The target is a protein annotated as S23 ribosomal protein, from bacteria of the FCB group, and the sequence used may be a single domain of it. Its site is a helical surface rich in charged and amide side chains.

Target sequence: MREYGFEKLSVWQNSRKLVKQVYCLTKQLPSEEKFGLSSQMQRAIVSVSSNIAEGASRAGNKDQSHFYQTAYASLMEVLCQLMLCFDLGFIKEEKYNNIREAIDKISYQINQLRNSALNKPSQPSQPSQPSQPSKPSQSK

The binder is an antibody Fv, which starts as: VH: QITLKESGPTLVKPTQTLTLTCTFSGFSLSSGFTDESWIRQPPGKALEWLASIDSDDEKDYNPSLKSRLTVTKDTSKNQVVLTMTNMDPVDTATYYCARDYSFGFDYWGQGTLVTVSS VL: DIQMTQSPSSLSTSVGDRVTITCRASQDVYKFLAWYQQKPGKAPKLLIYDASKLASGVASRFSGSGSGTDFTFTISSLQPEDVATYFCQQDLSTPYTFGQGTKLEIK

In silico complex, binder last:
Amino acid sequence: MREYGFEKLSVWQNSRKLVKQVYCLTKQLPSEEKFGLSSQMQRAIVSVSSNIAEGASRAGNKDQSHFYQTAYASLMEVLCQLMLCFDLGFIKEEKYNNIREAIDKISYQINQLRNSALNKPSQPSQPSQPSQPSKPSQSK
Amino acid sequence: QITLKESGPTLVKPTQTLTLTCTFSGFSLSSGFTDESWIRQPPGKALEWLASIDSDDEKDYNPSLKSRLTVTKDTSKNQVVLTMTNMDPVDTATYYCARDYSFGFDYWGQGTLVTVSS
Amino acid sequence: DIQMTQSPSSLSTSVGDRVTITCRASQDVYKFLAWYQQKPGKAPKLLIYDASKLASGVASRFSGSGSGTDFTFTISSLQPEDVATYFCQQDLSTPYTFGQGTKLEIK
Repeated sequence: MREYGFEKLSVWQNSRKLVKQVYCLTKQLPSEEKFGLSSQMQRAIVSVSSNIAEGASRAGNKDQSHFYQTAYASLMEVLCQLMLCFDLGFIKEEKYNNIREAIDKISYQINQLRNSALNKPSQPSQPSQPSQPSKPSQSK
Repeated sequence: QITLKESGPTLVKPTQTLTLTCTFSGFSLSSGFTDESWIRQPPGKALEWLASIDSDDEKDYNPSLKSRLTVTKDTSKNQVVLTMTNMDPVDTATYYCARDYSFGFDYWGQGTLVTVSS
Repeated sequence: DIQMTQSPSSLSTSVGDRVTITCRASQDVYKFLAWYQQKPGKAPKLLIYDASKLASGVASRFSGSGSGTDFTFTISSLQPEDVATYFCQQDLSTPYTFGQGTKLEIK
């Protein structure tokens, strides 16, 4: 089975693990949140992984930077929702700190990808592709 | 309170398959927020990360050894199992299991020395 | 792979002295660096995470600093029980990689 370029990105691999952590966490929330925080967090975290993969598949630096910025914004939405889960007493500080650490790693890696895309020389005369362009921690 | 203990053979012959088991106490592998890892240390050398497995059975392997490694988890026994094929004398090392709780490897087993010799 | 390089490889100093060990990553790892202590015949013990944060139950004489590629581990006043080998480890991405270690002895 061939491996696509985004599958090799450490940040994308780390975002997959964070998706699982968020889904595990949201299933532990009160059932009243099924269509509230649970649904919202699940949507936002999937958007993180999707936008990383899409950014890595684009040829143009502006296109890549745009998708990485969108991934970053979605990740900040997840952070906000995680903080609300903690504030509302749905999760304890240990779980909050654990997932926040994973978010910190992924946010840093997304910013590195965006900065690399912005600093890459333009290549207007070459065929587009391939994209290419670090697993953290797992939840600890 | 949390303890990890490696078990398995201490002597294997070249070409044999090594199977090591890590048993966790004071912590449930079904809790959903930790990875479990295998790390080895050849005598007098640096630690080398081998593999990790998360709560959903997603596995990650050191690329240099990936073709020889398998890690599995049995949450009902609170155990993680490492299998390493085609052992060679250069694989002689102390093998540790460790817990990864976002902030580094915070708990380690005592380690088990595995000697690969004919 | 991210290579971790420590210096010095060994160090001998006196009880009460300040000890400094450095670690360099081949790529930017931001704050995601851990320090471990390993005594002979024992497993490593986590001392520092996120470059500068003290792990639970660890004495305050241990500290860490740095970000990016250059990191420093410090023992403010060496105690006899601190004789050990110390390792850095990048915790940003797999494969997780360790420094080759610094053996600390008392003169």

All structures and binding changes described here come from computation, and none is measured in the laboratory. Binder residues are marked HC or LC for heavy or light chain, and unmarked residues belong to the target. Numbering runs sequentially along each chain. Each mutant is made from, and compared with, the incumbent, the best design so far.

LC S93D replaces a CDR-L3 serine that only grazes S10, Q109 and S134. The predicted consequence for complex formation is a gain, and this mutant becomes the incumbent. The pose shifts, and the aspartate hydrogen-bonds to S10, probably because a carboxylate reaches farther and accepts such bonds better than a hydroxyl.

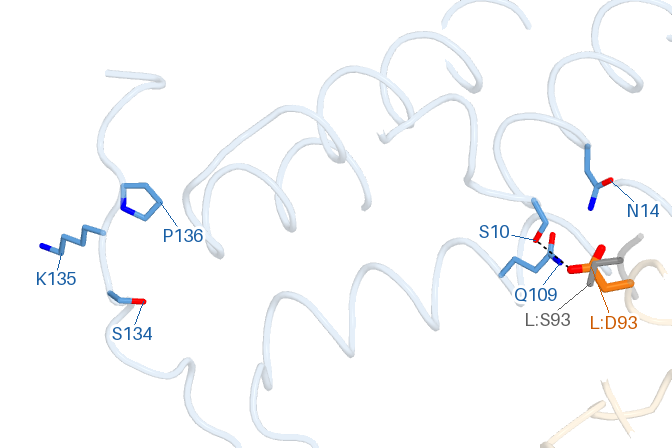
LC S93D beside target S10, N14 and Q109, with the old side chain gray, the new one orange and target residues blue. Dashes in these pictures mark polar contacts in a single prediction; some don't hold up in repeat predictions, and the text doesn't count them.

HC Y101D removes a CDR-H3 ring lying against E94 and N98, while LC D93L removes the partner of S10. Where both mutations are made, predicted affinity falls steeply. No reliable pose emerges, so the cost cannot be divided between lost packing and the lost hydrogen bond.

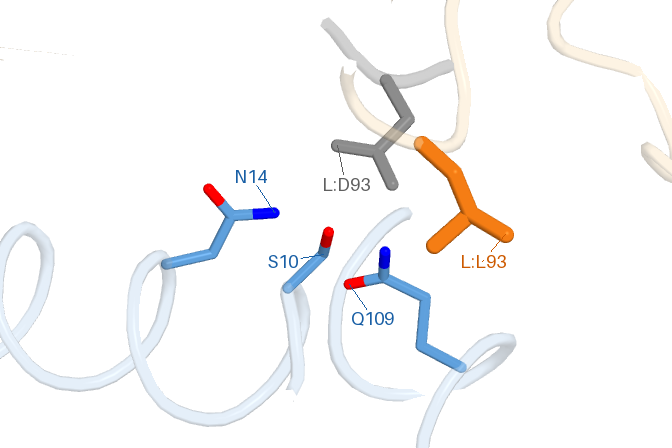
LC D93L with target S10, N14 and Q109.

HC S102E alters a serine that rests on N98 and E101 and hydrogen-bonds to both the backbone and side chain of N98. This mutant is predicted to engage the target less tightly than the incumbent does. Glutamate keeps only the contact with E101, where its greater size and like charge are probably unwelcome.

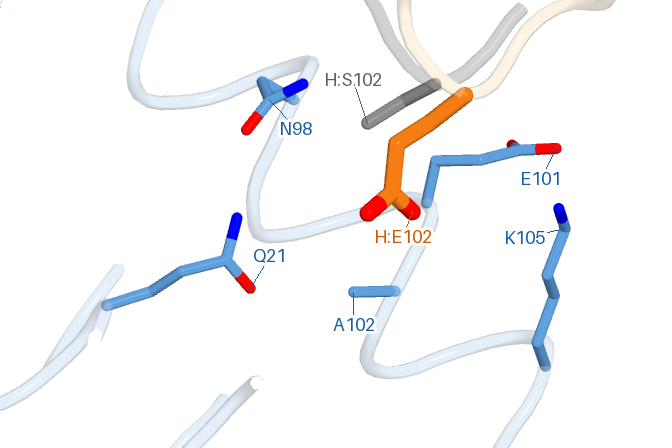
HC S102E with target N98, E101 and K105.

HC F33Y adds a hydroxyl to a CDR-H1 ring touching C24 and K95, and LC Y30V shortens a CDR-L1 side chain lying against Y108. So edited, the binder is expected to bind far less strongly. It cannot be placed with confidence; a buried hydroxyl or the loss of an aromatic pairing could be responsible.

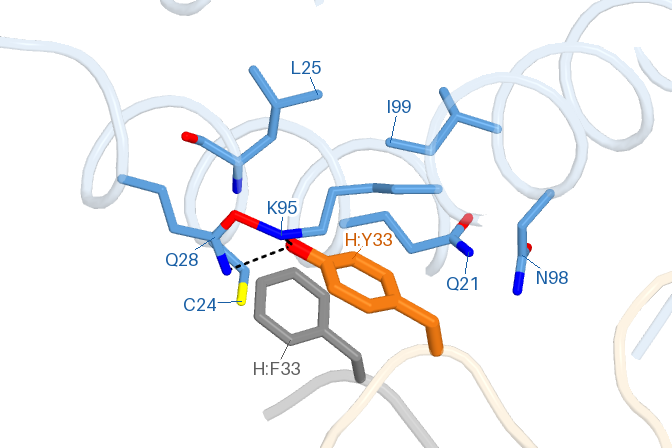
HC F33Y with target Q21, C24, K95 and I99.

LC F32R replaces a ring spanning E101, D104 and K105, and LC L92S replaces a leucine touching Y108. What follows for modelled binding is severe impairment. The pose is uncertain, but the result suggests that a positive charge near the target's acids cannot make up for two lost nonpolar surfaces.

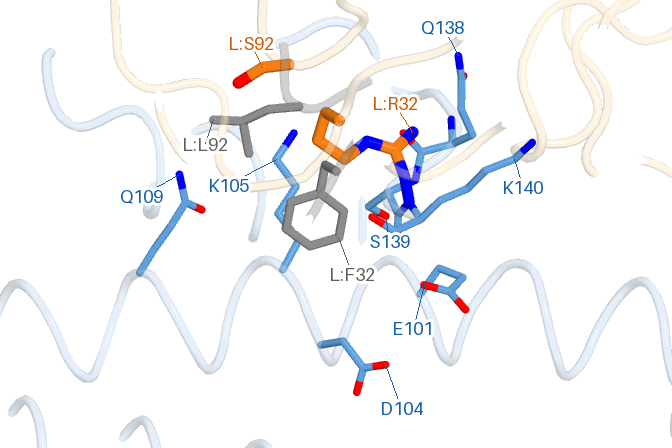
LC F32R and LC L92S with target E101, D104, K105 and Q109.

LC D91Y removes an aspartate that forms a salt bridge with K105, though close to the like charge of E101, while LC L92G strips the leucine from Y108. The computed consequence for the complex is a loss. Tyrosine keeps a backbone hydrogen bond to K105 but cannot pair with its charge, and glycine only brushes K105 and Q109. Either deficit could matter.

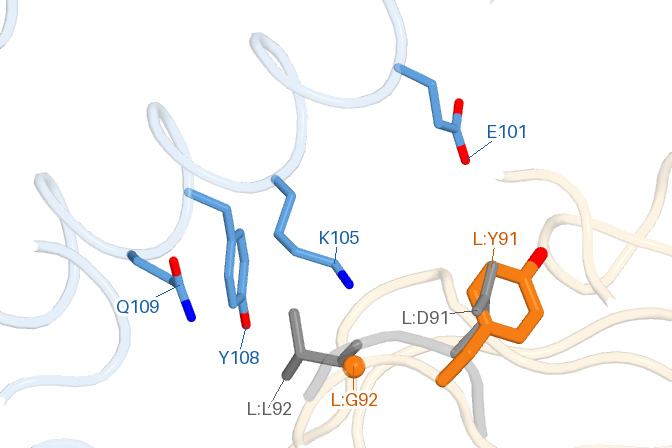
LC D91Y and LC L92G with target E101, K105, Y108 and Q109.

HC S55W enlarges a CDR-H2 serine with no stable contact, and HC S102G removes the side chain bonded to N98. With these mutations, predicted affinity climbs sharply, and both pass into the incumbent. In a shifted pose, tryptophan lies against K20 and Q21, while glycine hardly meets the target. New salt bridges join HC D54 to K17 and HC D56 to K20. The indole plausibly buries fresh surface while glycine lets the loop settle, but their contributions are not separated.

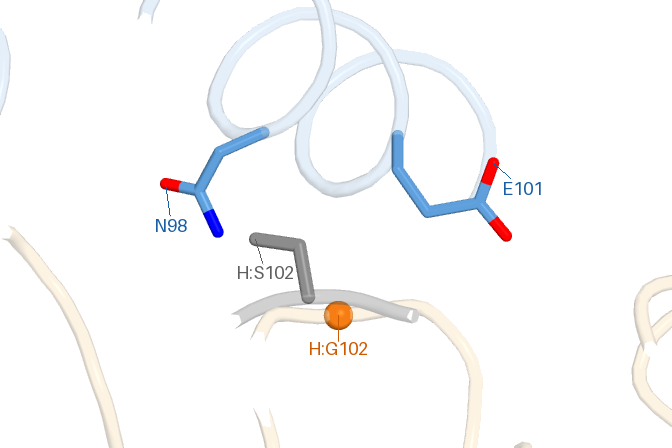
HC S102G with target N98 and E101.

HC E58D shortens an acid paired with K20, and HC Y101M replaces the ring against E94 and N98. The mutant is predicted to engage more tightly than the incumbent, and succeeds it. Aspartate keeps the salt bridge, and methionine keeps the E94 packing and a backbone hydrogen bond to N98. Elsewhere, HC F33 gains a backbone hydrogen bond to N98, LC D91 a salt bridge to K105 and LC D93 a hydrogen bond to Q109, although two other LC contacts lapse. The benefit may lie in this wider adjustment.

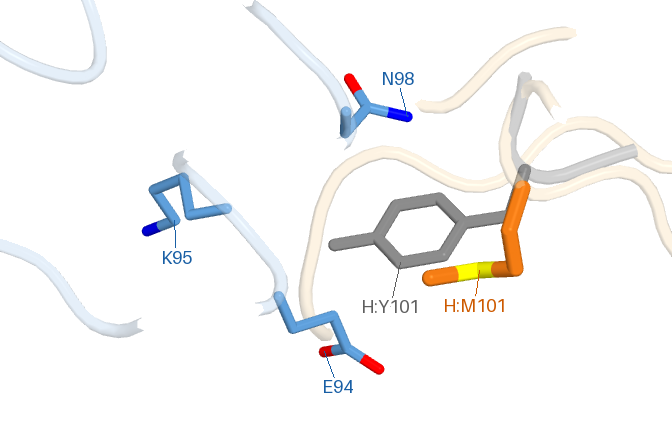
HC Y101M with target E94, K95 and N98.

HC M101D replaces the methionine on E94, and LC D91N neutralizes the partner of K105. With this pair, the binder is expected to bind less strongly. The new aspartate merely skims N98, and asparagine retains the backbone bond to K105 without the salt bridge. Lost packing, repulsion from E94 and lost charge pairing are all plausible causes.

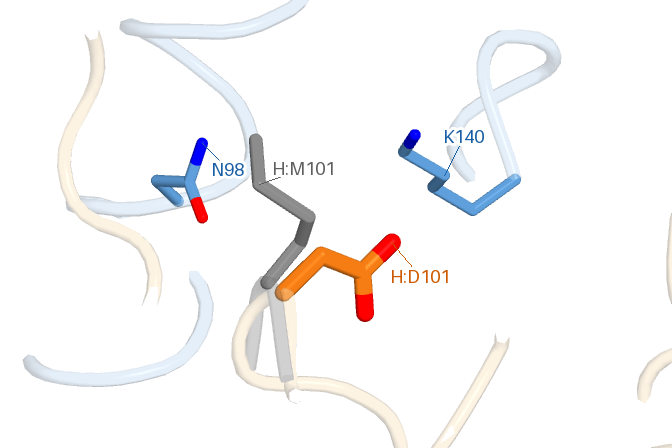
HC M101D with target N98 and K140, the old binder laid onto the new pose.

HC G102H enlarges a glycine that lightly touches N98, E101 and K105, while HC F103S removes a ring lying on N97 and E101. The modelled result is impaired binding. Histidine packs against N98, but serine scarcely reaches E101, and the bridge from LC D91 to K105 disappears. Apparently the new contacts, including a bridge from HC R99 to E94, do not repay these losses.

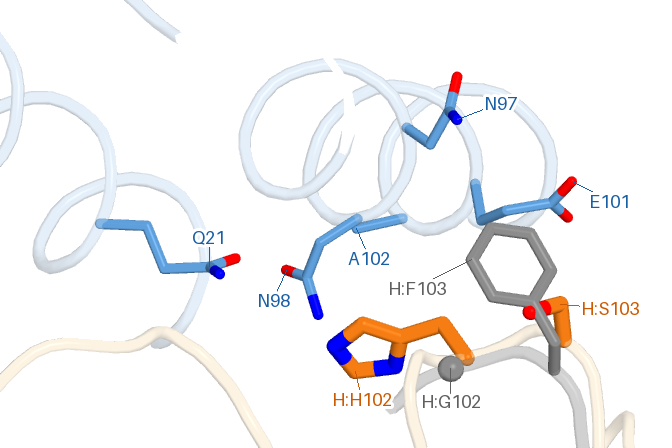
HC G102H and HC F103S with target N97, N98 and E101.

HC F33I changes a residue now nestled among Q21, C24, K95 and I99, with a backbone bond to N98. Its predicted effect on complex formation is a loss. Isoleucine contacts E94 instead, which suggests that hydrophobicity alone is insufficient and that the recess suits a flat ring.

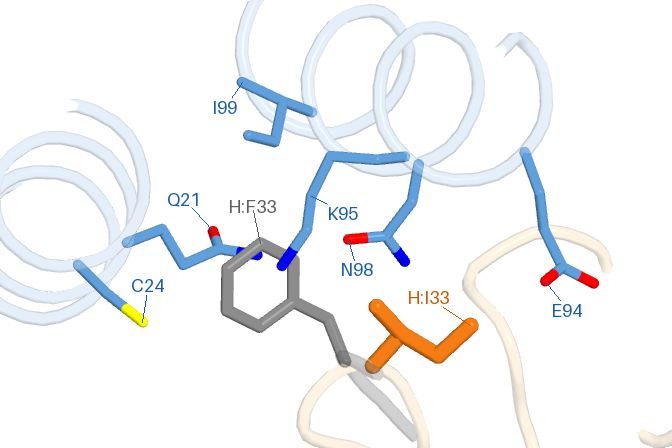
HC F33I with target Q21, C24, E94, K95 and I99.

LC D93T replaces the aspartate bonded to S10 and Q109. Where this mutation is made, computed affinity drops. Threonine makes only glancing contact with both, much as the original serine does, supporting the inference that these bonds depend on the carboxylate.

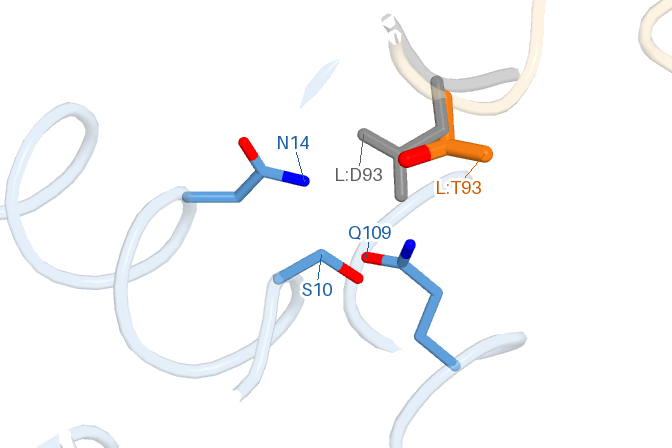
LC D93T with target S10, N14 and Q109.

HC M101K puts a positive charge in place of the methionine on E94, and LC K31Y removes a lysine paired with D104. This mutant is predicted to engage far less tightly than the incumbent. It adopts a different pose, with the new lysine against Q13 and the tyrosine just reaching R16. Either mutation might undermine the former arrangement.

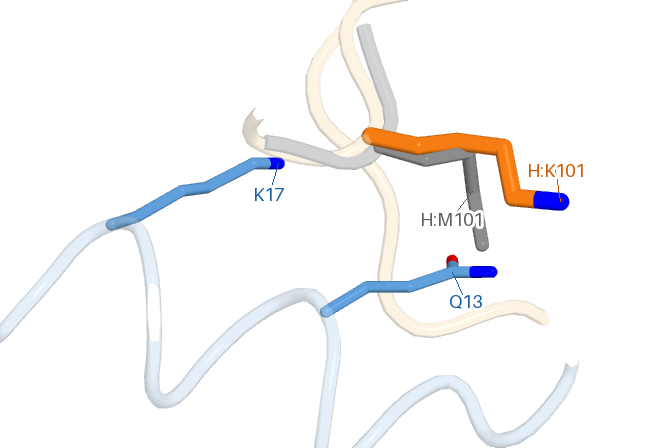
HC M101K with target Q13 and K17, the old binder laid onto the new pose.

HC F33T takes the ring from the recess by C24 and I99, and HC D56E lengthens an acid bridged to K20. Thus altered, the binder is expected to bind much less strongly. Threonine only brushes K95 and N98, glutamate finds no lasting partner, and HC W55 loses its packing against K20. Two neighboring anchors seem to loosen together.

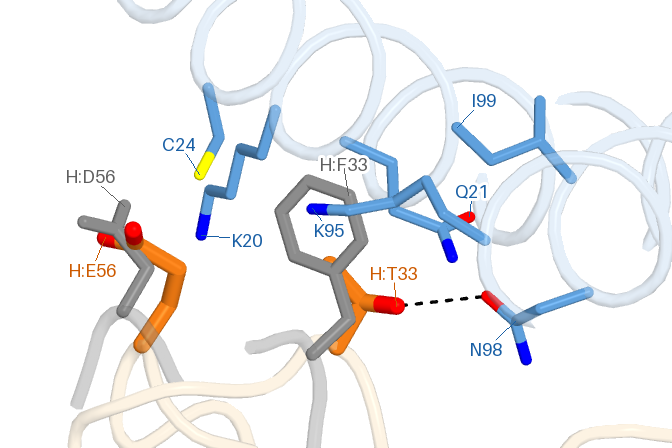
HC F33T and HC D56E with target K20, C24, K95 and N98.

HC D58E restores the longer acid opposite K20, and HC G102Y places a ring where glycine skirts N98, E101 and K105. A large impairment of binding follows in the prediction. Glutamate keeps its bridge, and tyrosine packs against N98, E101 and A102, with hydrogen bonds to Q21 and, through backbone, K105. These plentiful contacts do not explain the result, though crowding may contribute, as may LC D91 now lying near the like charge of E101.

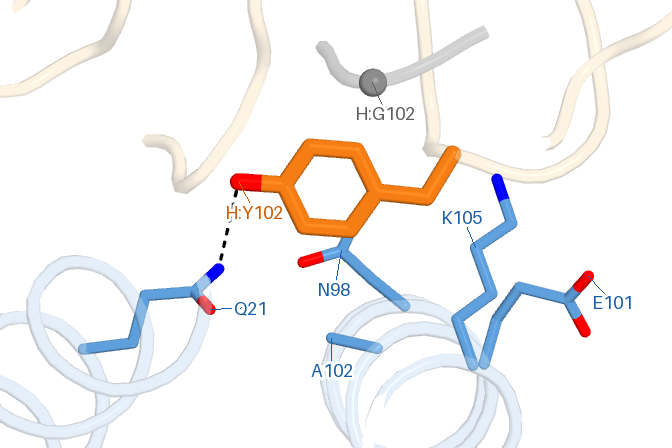
HC G102Y with target Q21, N98, E101, A102 and K105.

LC V29I enlarges a valine at the fringe of Y108, and LC D93R reverses the charge of the residue bonded to S10 and Q109. The predicted consequence for the complex is a large loss. Isoleucine remains peripheral and arginine has no stable partner, while HC D58 switches from K20 to K17 and HC W55 leaves C24. Losing the aspartate probably contributes, given the result of LC D93T alone.

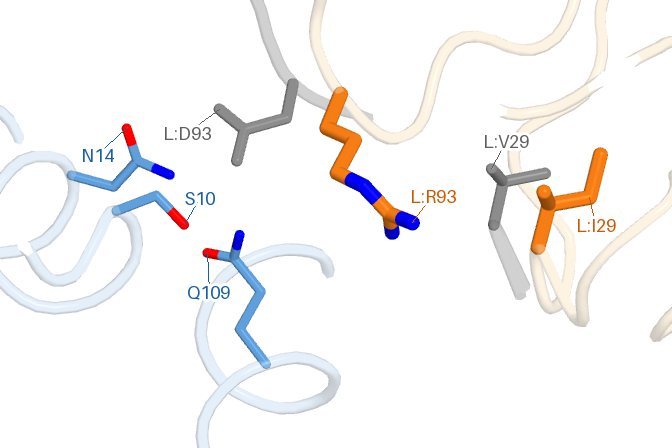
LC V29I and LC D93R with target S10, N14 and Q109.

LC Y30D removes the ring against Y108, and LC F32V the ring across E101, D104 and K105. With both made, predicted affinity plunges. No dependable pose is available to inspect, but the loss of aromatic surface from CDR-L1 is a likely cause.

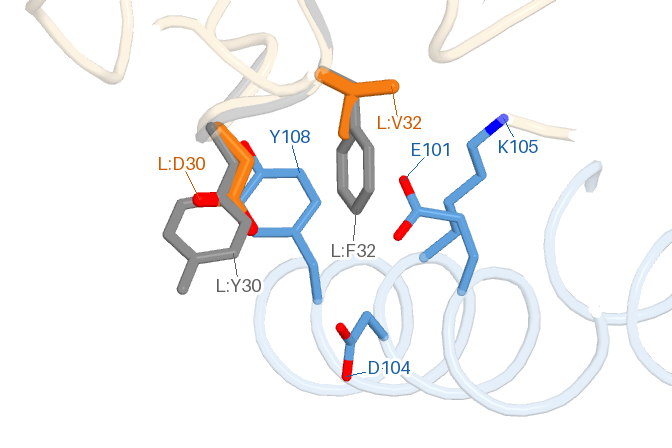
LC Y30D and LC F32V with target E101, D104, K105 and Y108, the mutant laid onto the earlier design's pose.

The best design overall carries HC S55W, HC E58D, HC Y101M, HC S102G and LC S93D. It is predicted to bind far better than the starting Fv, with a confidently modelled interface.

Its sequence is: VH: QITLKESGPTLVKPTQTLTLTCTFSGFSLSSGFTDESWIRQPPGKALEWLASIDWDDDKDYNPSLKSRLTVTKDTSKNQVVLTMTNMDPVDTATYYCARDMGFGFDYWGQGTLVTVSS VL: DIQMTQSPSSLSTSVGDRVTITCRASQDVYKFLAWYQQKPGKAPKLLIYDASKLASGVASRFSGSGSGTDFTFTISSLQPEDVATYFCQQDLDTPYTFGQGTKLEIK

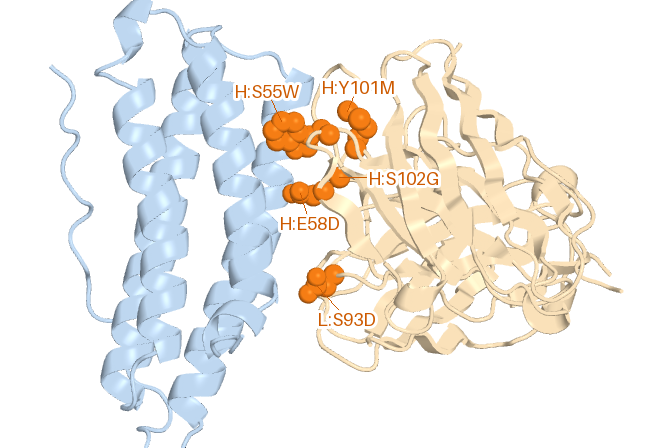
The whole final complex, with the target pale blue, the binder pale orange and side chains that differ from the start as orange spheres.

The predictions favor a binder that lays nonpolar side chains across these helices and surrounds them with well-placed charges. Single mutations support phenylalanine at HC 33, in the recess by C24 and I99, and aspartate at LC 93, facing S10 and Q109. Paired mutations, whose evidence is less direct, favor HC W55 against K20, Q21 and C24, HC M101 against E94, HC F103 against N97 and E101, LC F32 across E101, D104 and K105, and LC Y30 and LC L92 against Y108.

In the favored model, aspartates meet the target's lysines: HC D56 and HC D58 at K20, HC D60 at K17, and LC D91 at K105. LC K31 supplies the opposite charge for D104. HC 102 appears best kept small, since every mutant with a large residue there fares worse, even when it adds contacts. The predictions also argue against trading the interface rings for small or charged side chains, putting either charge at HC 101, and removing the carboxylates at LC 91 and LC 93.